How does a protein grip a patch that offers mostly greasy side chains and bare backbone? This site on a DUF3307 domain-containing protein from Actinomycetes consists of a helix end bearing two tryptophans, the loop that follows it and the nearby N-terminus, with just one acidic side chain among them. A binder has to fit the nonpolar surface while satisfying the polar groups it covers.

Target sequence: MTGAAVFAAVLGTYLVAHQVGDYWVQTDHQAQTKGRPGWSGRWACTKHVATYTLTLALCLATVDWWLGMPVQPAWAAAGLTVSAVTHYWADRRATLAWLADLLGSGGFYRAGTGLATGAAHLDQSWHWLWLGIAALITTGP

Starting nanobody (VHH): QLQLVESGGGLVQAGGSMRLSCAASRNDYFATMGWHRQAPGKQRELVAKIYKYLADYADSVKGRFTISRDNTKNTVYLQMNSLKVEDTAVYYCAARELRFGPAYWGQGTQVTVSS

The predicted pose of the binder on its target:
Amino acid sequence: MTGAAVFAAVLGTYLVAHQVGDYWVQTDHQAQTKGRPGWSGRWACTKHVATYTLTLALCLATVDWWLGMPVQPAWAAAGLTVSAVTHYWADRRATLAWLADLLGSGGFYRAGTGLATGAAHLDQSWHWLWLGIAALITTGP
Amino acid sequence: QLQLVESGGGLVQAGGSMRLSCAASRNDYFATMGWHRQAPGKQRELVAKIYKYLADYADSVKGRFTISRDNTKNTVYLQMNSLKVEDTAVYYCAARELRFGPAYWGQGTQVTVSS
Repeated sequence: MTGAAVFAAVLGTYLVAHQVGDYWVQTDHQAQTKGRPGWSGRWACTKHVATYTLTLALCLATVDWWLGMPVQPAWAAAGLTVSAVTHYWADRRATLAWLADLLGSGGFYRAGTGLATGAAHLDQSWHWLWLGIAALITTGP
Repeated sequence: QLQLVESGGGLVQAGGSMRLSCAASRNDYFATMGWHRQAPGKQRELVAKIYKYLADYADSVKGRFTISRDNTKNTVYLQMNSLKVEDTAVYYCAARELRFGPAYWGQGTQVTVSS
């Protein structure tokens, strides 16, 4: 299996696992609390990132074993760590809002209502970016 | 195209040891590499296989044979110790690129164990 094919399988796995981790495994309490200041927010965010990262790891381990891919545990751990750190950072919400303001997208970040918000789009695009980088790291040299 | 090149076969006395090697002609990853054998008048049987990093052995060879692989050389080895006359067979290398893909076979190498 070529390096490009391994990367594509890892990336696809991470994107599927992301949808499960953010939309099915994450609880309503975590989603509503994780961005609040103080220790209740930090703890809710930590629990979410832990279960999200576990979801990524289990899906990766399953696909890696099922297909017989050459994924190395050390590289996978590095990629998952990068995903966990960047996921925590953005899910604290003030952090992502600050970045959106810095880059000139603050208006977009605050646009929209209900489920169609700029904040949701920037949040998901950030996670996708770092899953792409995590997949590169996981595939290794 | 892909070729599996076996080496290391020959004649050995019972109780002796022998090491088989099999190298793939392409520098590709193989999820499974392993060894089968076929004695005269018998069907080909699995001897040992290694899937990623986990080895599996036929009951008749457990404790006597050890399979290992060198991923940098795309080579699989079969260390055969405490050889018995009944281990006499043609030993075939096999490999798969993925769990469900087609198997590729080597040409076979004769192992003869004399009493």

Every structure and every effect on binding described here was computed, not measured. Residues are numbered sequentially along each chain, not by an antibody scheme. A script chose the substitutions, always making them in the nanobody and building on the best design so far.

Round 1 tried Y29→I/A31→I in CDR1. Y29 lay against the target's M69 and P70 and hydrogen-bonded to the backbone of G68, the glycine on which the binder's A31 rested. Predicted affinity fell, and the starting design was kept. The variant could not be placed reliably on the target. Losing the ring or crowding the glycine with a branched side chain could each have been responsible.

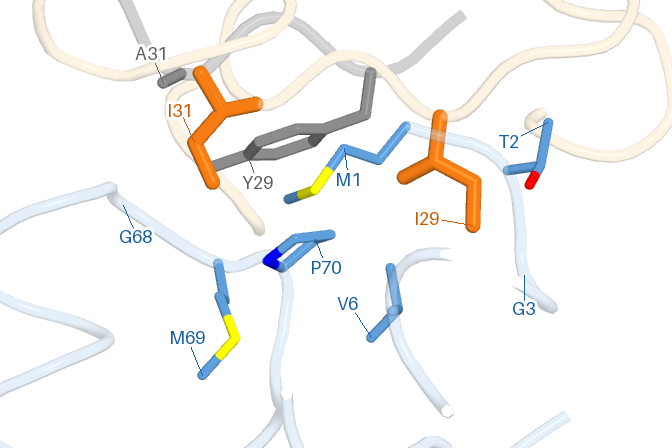
Y29→I/A31→I near the target's M1, G68, M69 and P70, with old side chains in gray, new ones in orange and target residues in blue. These views use one predicted model apiece and draw its polar contacts as dashes; the text goes by what most predictions agree on, which may be fewer bonds.

Round 2 made the single substitution L98→Y in CDR3, where the leucine touched the target's M1. Predicted affinity rose, and Y98 was carried forward. The tyrosine also lay against M1, and the binder's Y29 gained a backbone-to-backbone hydrogen bond with that residue, although the bonds from Y29 to target G68 and from binder R99 to target L67 were lost. A broad ring may have made a better seat for the flexible methionine.

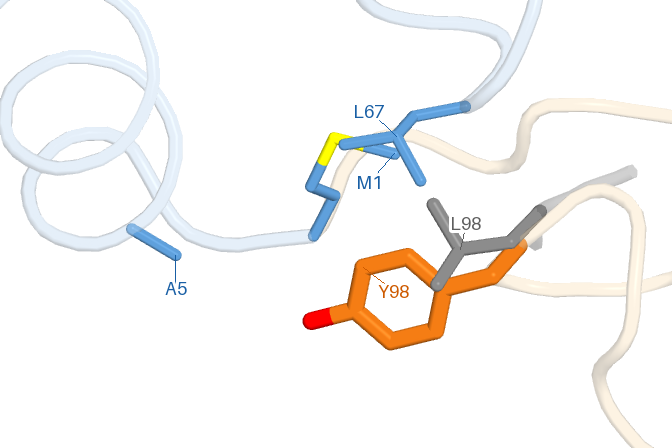
L98→Y beside the target's M1, A5 and L67.

In round 3, D28→S/R99→W changed a CDR1 aspartate that grazed the target's M1 and T2, and a CDR3 arginine that lay along its W66 and L67. Predicted affinity fell sharply, and the pair was dropped. No dependable binding arrangement emerged. A rigid indole may have been unable to follow the path of the slender arginine, though the two substitutions were not tested apart.

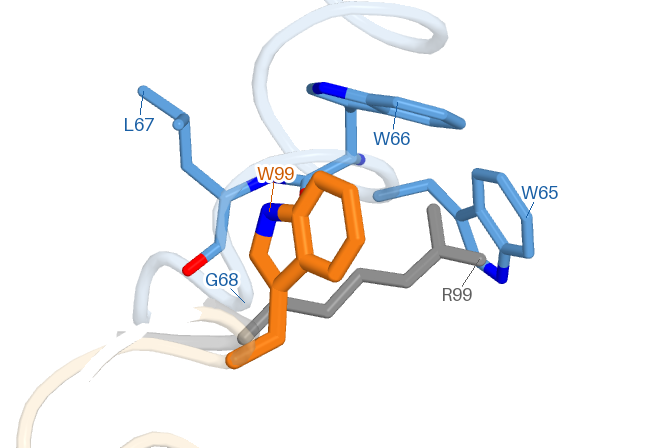
R99→W overlaid on the earlier design's pose, with the target's W65, W66, L67 and G68.

Round 4 stayed in CDR3 with Y98→F/F100→M. Y98 had been touching the target's M1, and F100 its W66. This time predicted affinity fell, leaving the best design so far unchanged. F98 only brushed the target's M1 and L67, and M100 found no lasting partner. Both contacts had loosened, so the cost could have come from the missing hydroxyl, the missing ring or both.

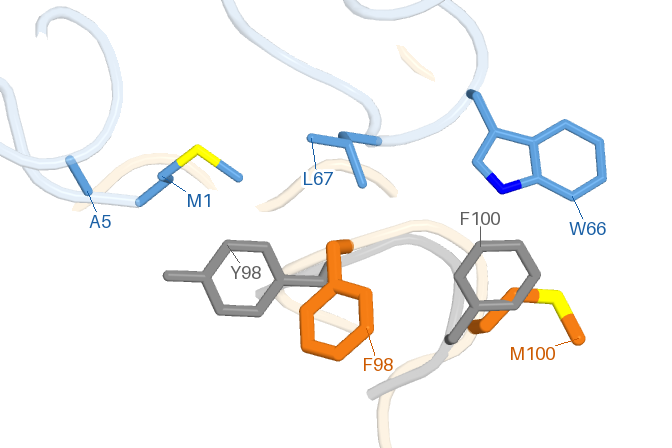
Y98→F/F100→M with the target's M1, A5, W66 and L67.

Round 5 combined Y51→M/F100→W. In CDR2, Y51 sat against the target's W65 and G68 and hydrogen-bonded to the backbone of both, while F100 met the target's W66. Predicted affinity rose, and both substitutions were kept. M51 made no consistent contact, but W100 reached both target tryptophans and hydrogen-bonded to the backbone of W66. Elsewhere, the binder's K52 shifted from target G68 toward P70 and the V71 backbone, and its R99 gained a hydrogen bond to the backbone of target W65. The indole, which offers more surface than a phenyl ring and an NH donor, seems the likelier contributor, but its effect was not isolated.

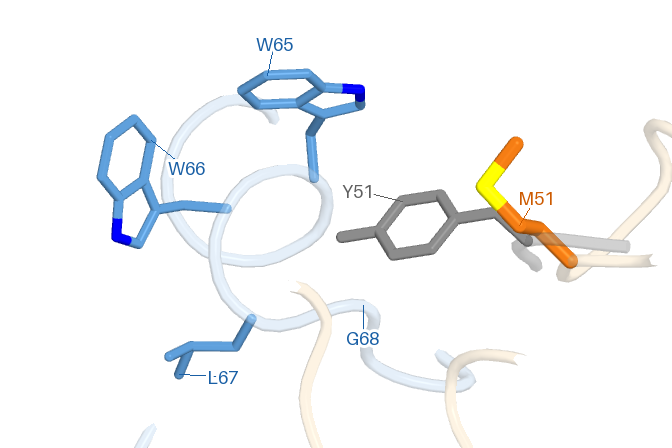
Y51→M facing the target's W65, W66, L67 and G68.

For round 6, the substitutions were Y29→W/Y98→R. Both tyrosines met the target's M1, Y98 through its side chain and Y29 through a backbone hydrogen bond, and Y29 also covered target M69 and P70. A steep fall in predicted affinity followed, and neither was retained. The variant had no trustworthy placement. Extra bulk at position 29 and a charge beside the nonpolar methionine are both plausible causes.

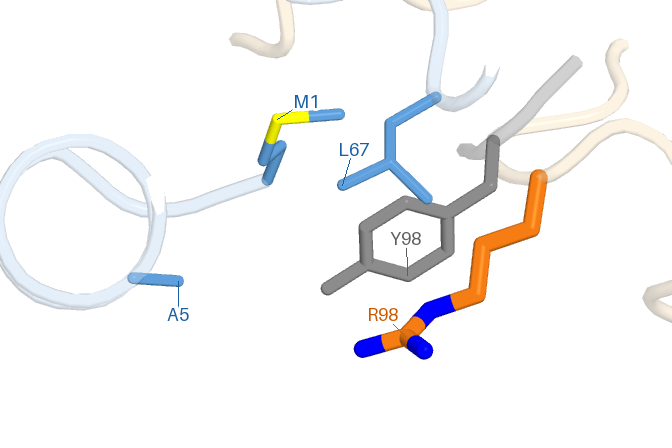
Y98→R superimposed on the earlier design's pose, near the target's M1, A5 and L67.

Round 7 introduced M51→F/Y98→W, replacing a methionine with no regular partner and a tyrosine that rested on the target's M1. Predicted affinity rose, making this the best design so far. F51 settled against the target's W65 and G68, and W98 spanned its M1 and L67. The binder's K52 moved from target P70 and V71 back to W65 and G68, and its Y53 regained W65, while its E97 lost a hydrogen bond to the M1 backbone. Both new rings probably covered more nonpolar surface, and the credit belongs to the pair.

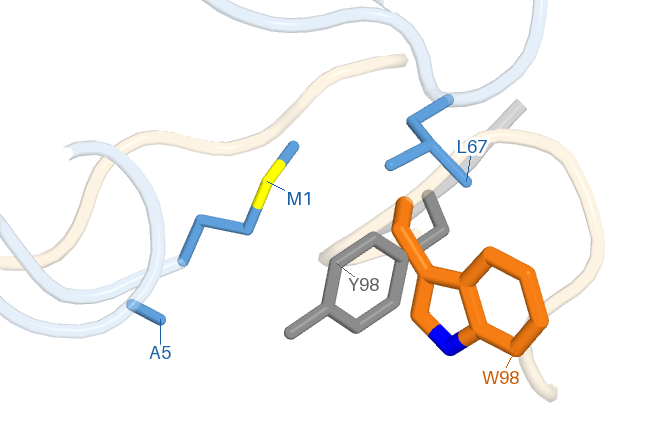
Y98→W next to the target's M1, A5 and L67.

Round 8 tested Y53→R/W100→L. Y53 in CDR2 leaned on the target's W65, while W100 lay against its W66 and bonded to that residue's backbone. Predicted affinity fell a long way, so both aromatics stayed. R53 had no stable contact, and L100 touched W66 without the hydrogen bond. The binder's Y29 and K52 lost some packing too, which suggests that the disturbance spread beyond the two altered positions.

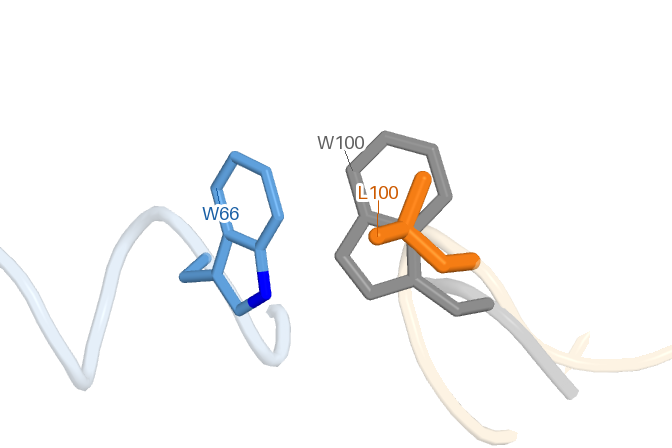
W100→L alongside the target's W66.

In round 9, Y29→D stood alone. The tyrosine now contacted the target's M1, M69 and P70, and still had its backbone bond to M1. Predicted affinity fell steeply, and Y29 remained. The aspartate preserved the backbone bond and the P70 contact but no longer packed against either methionine, and the binder's K52 and Y53 each lost a contact. The side chain evidently mattered here, probably because a short, charged group is a poor cover for methionines.

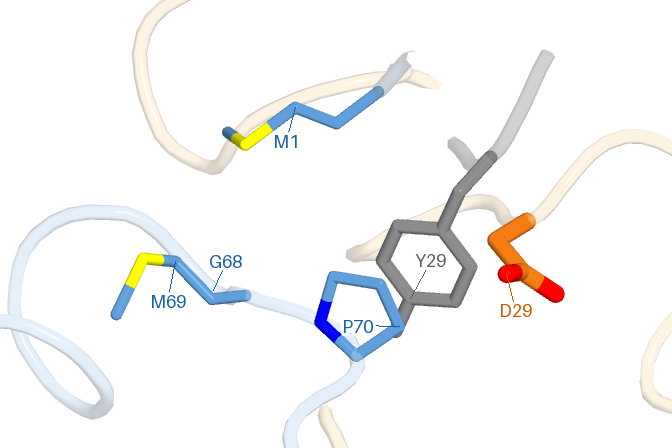
Y29→D among the target's M1, G68, M69 and P70.

Round 10 brought K52→R/L54→V to CDR2. K52 formed a salt bridge with the target's D64, ran along W65 and G68, and hydrogen-bonded to the M69 backbone. L54 touched target W65. The result was a large fall in predicted affinity, and the pair was discarded. R52 kept the salt bridge and hydrogen bond, but binder positions 51 through 54 all lost their hold on W65, with R99 picking up a contact there instead. Chemically conservative changes had apparently upset a close fit around that tryptophan.

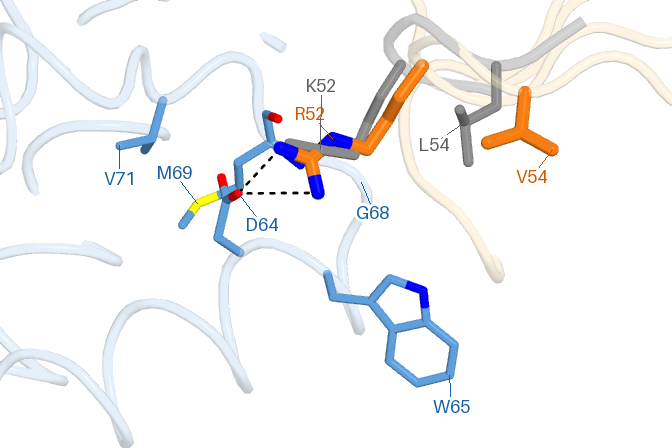
K52→R/L54→V with the target's D64, W65, G68, M69 and V71.

Round 11, A31→G, removed the methyl group that rested on the target's G68. Predicted affinity fell sharply, so the alanine was kept. G31 scarcely reached G68, while the binder's K52 lost contact with that glycine and its Y29 stopped packing against target M1. The methyl may have filled a small gap over a residue with no side chain, and glycine may also have made CDR1 floppier.

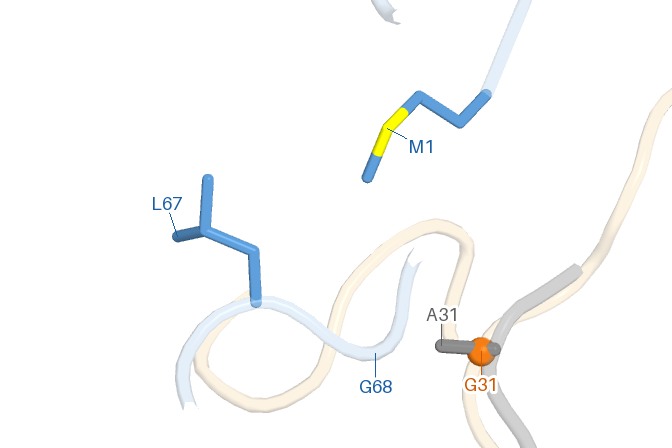
A31→G near the target's M1, L67 and G68.

Round 12 paired D28→Y/R99→V. D28 only skimmed the target's M1 and T2, whereas R99 lay across its W66 and L67 and hydrogen-bonded to the backbones of W65 and L67. Predicted affinity fell heavily, and the best design so far stood. No convincing complex was modelled. Valine lacks arginine's reach and side-chain donors, which could account for this, though the new ring at position 28 may have contributed.

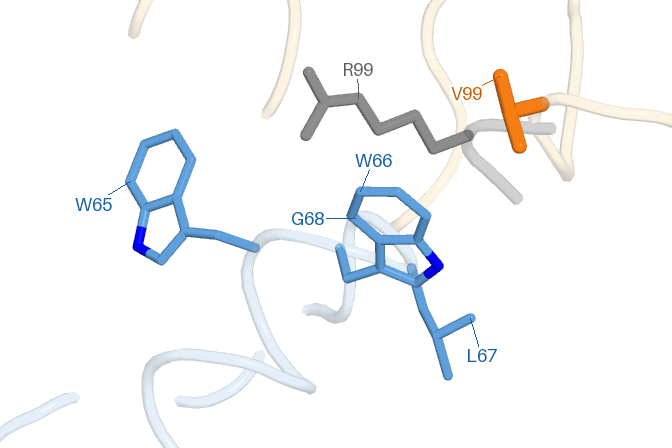
R99→V laid over the earlier design's pose, with the target's W65, W66, L67 and G68.

Round 13 tried E97→V/R99→Y, altering a CDR3 glutamate in glancing contact with the target's M1 and the same arginine on its W65 to L67 stretch. Predicted affinity fell by a wide margin, and both were rejected. The nanobody's position was left uncertain. Tyrosine may have been unable to reproduce arginine's hydrogen bonding, or valine may have reshaped the loop.

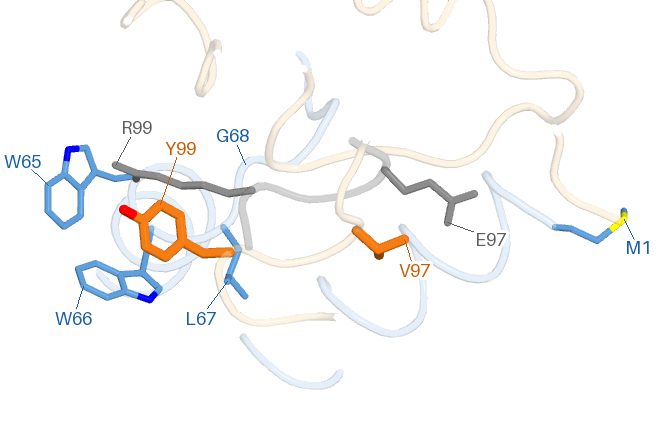
E97→V/R99→Y beside the target's M1, W65, W66 and L67.

In round 14, D28→K/K52→E reversed two charges, one on the fringe by the target's M1 and T2 and the other in the salt bridge to its D64. Predicted affinity fell greatly, and the original charges stayed. There was no reliable structure to inspect, but a glutamate facing D64 would be expected to turn attraction into repulsion. The share owed to K28 is unknown.

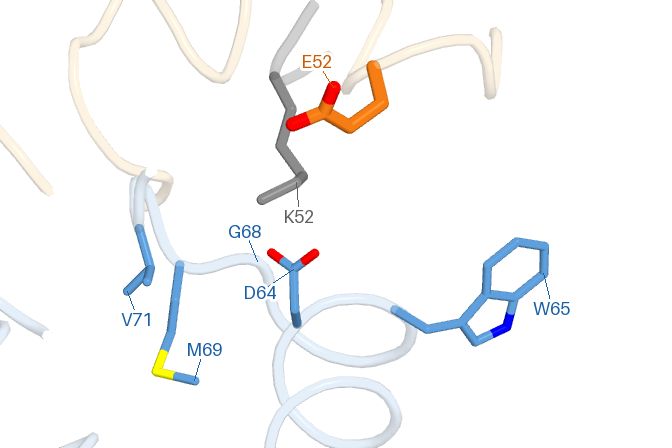
K52→E near the target's D64, W65, G68, M69 and V71.

Round 15 used K52→G by itself, removing the side chain that met the target's D64, W65, G68 and M69. Predicted affinity fell steeply, and K52 was retained. The variant found no well-defined position on the target. Glycine presumably gave up the salt bridge, hydrogen bond and packing all at once, and may have loosened CDR2.

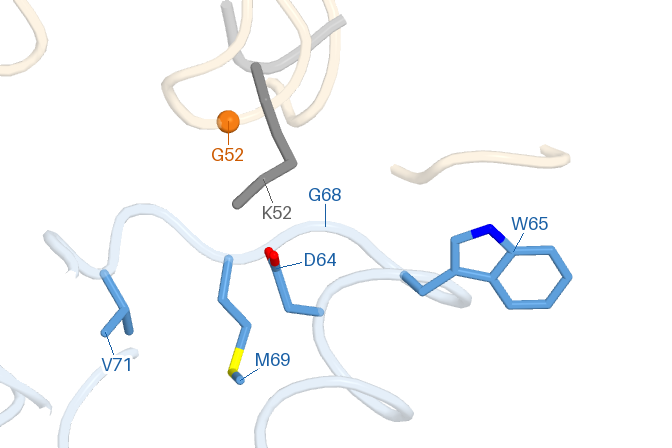
K52→G with the target's D64, W65, G68, M69 and V71.

Round 16 made only R99→H, at the arginine lying over the target's W66 and L67 and bonded to the nearby backbone. There was a large fall in predicted affinity, so R99 stayed. Although no binding mode could be assigned with confidence, the result showed that changing this position alone was enough. Histidine is shorter and mostly neutral, and probably could not reach the backbone carbonyls at the helix end as arginine did.

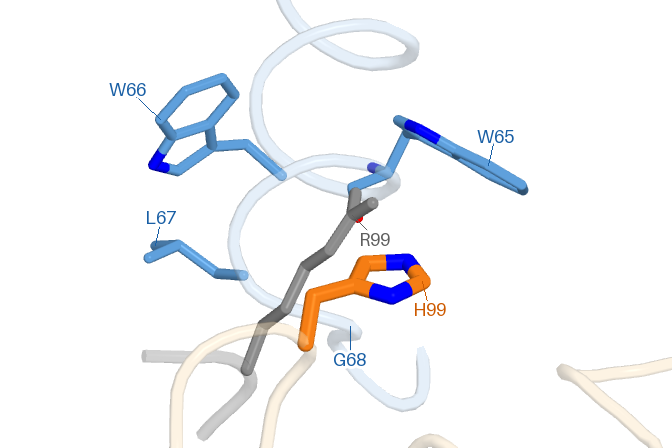
R99→H by the target's W65, W66, L67 and G68.

Round 17 exchanged aromatics with Y53→W/W100→F. Y53 touched the target's W65, and W100 both touched and hydrogen-bonded to its W66. Predicted affinity fell, and neither substitution was adopted. Each new ring kept the same target partner, but F100 could not make the hydrogen bond. That loss is a reasonable explanation, consistent with rounds 5 and 8, though the larger W53 could also have played a part.

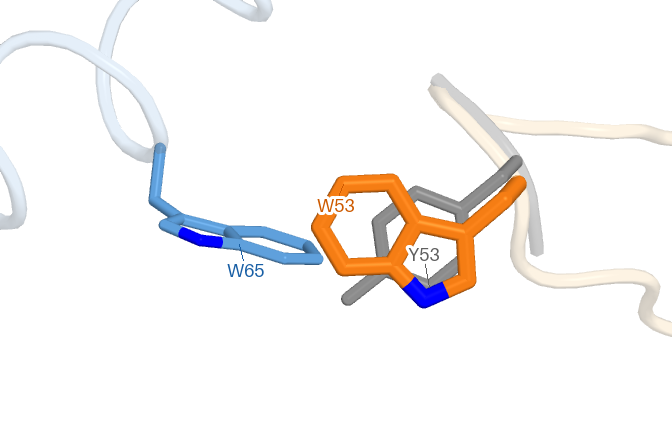
Y53→W against the target's W65.

The best design overall came from round 7 and differed from the start by Y51→F/L98→W/F100→W. Its predicted affinity was far higher than that of the starting nanobody, and its interface was modelled with moderate confidence.

Final sequence: QLQLVESGGGLVQAGGSMRLSCAASRNDYFATMGWHRQAPGKQRELVAKIFKYLADYADSVKGRFTISRDNTKNTVYLQMNSLKVEDTAVYYCAAREWRWGPAYWGQGTQVTVSS

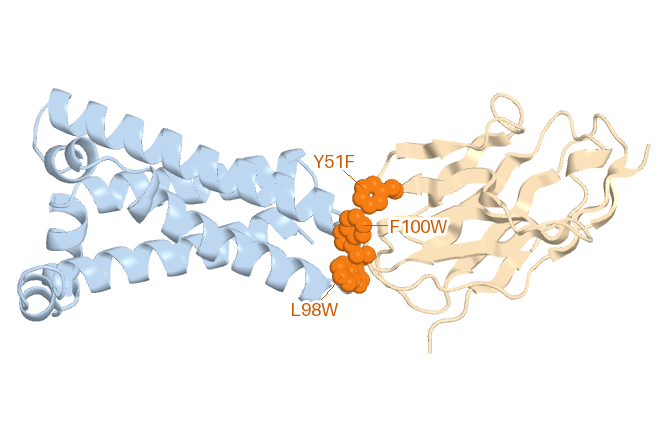
The whole final complex, with the target in pale blue, the binder in pale orange and the side chains of Y51→F/L98→W/F100→W as orange spheres.

Against this target, the predictions favored broad aromatic surfaces backed by a few well-placed polar groups. In the binder's CDR3, that meant a large ring at position 98 over the target's M1 and L67, and a tryptophan at 100 that could both lie against target W66 and bond to its backbone, although each tryptophan arrived alongside another substitution. Between them, R99 held the end of the target helix, and every variant that replaced it fared much worse.

In CDR2, the favored arrangement surrounded the target's W65 with F51, Y53 and L54, while K52 reached its D64 and the M69 backbone. Position 51 was comparatively tolerant. In CDR1, Y29 covered the target's two methionines and P70, and a small A31 fitted over its G68. The predictions argued against shrinking these side chains, putting charges where rings meet nonpolar surface, or assuming that a larger or chemically similar residue would fit as well.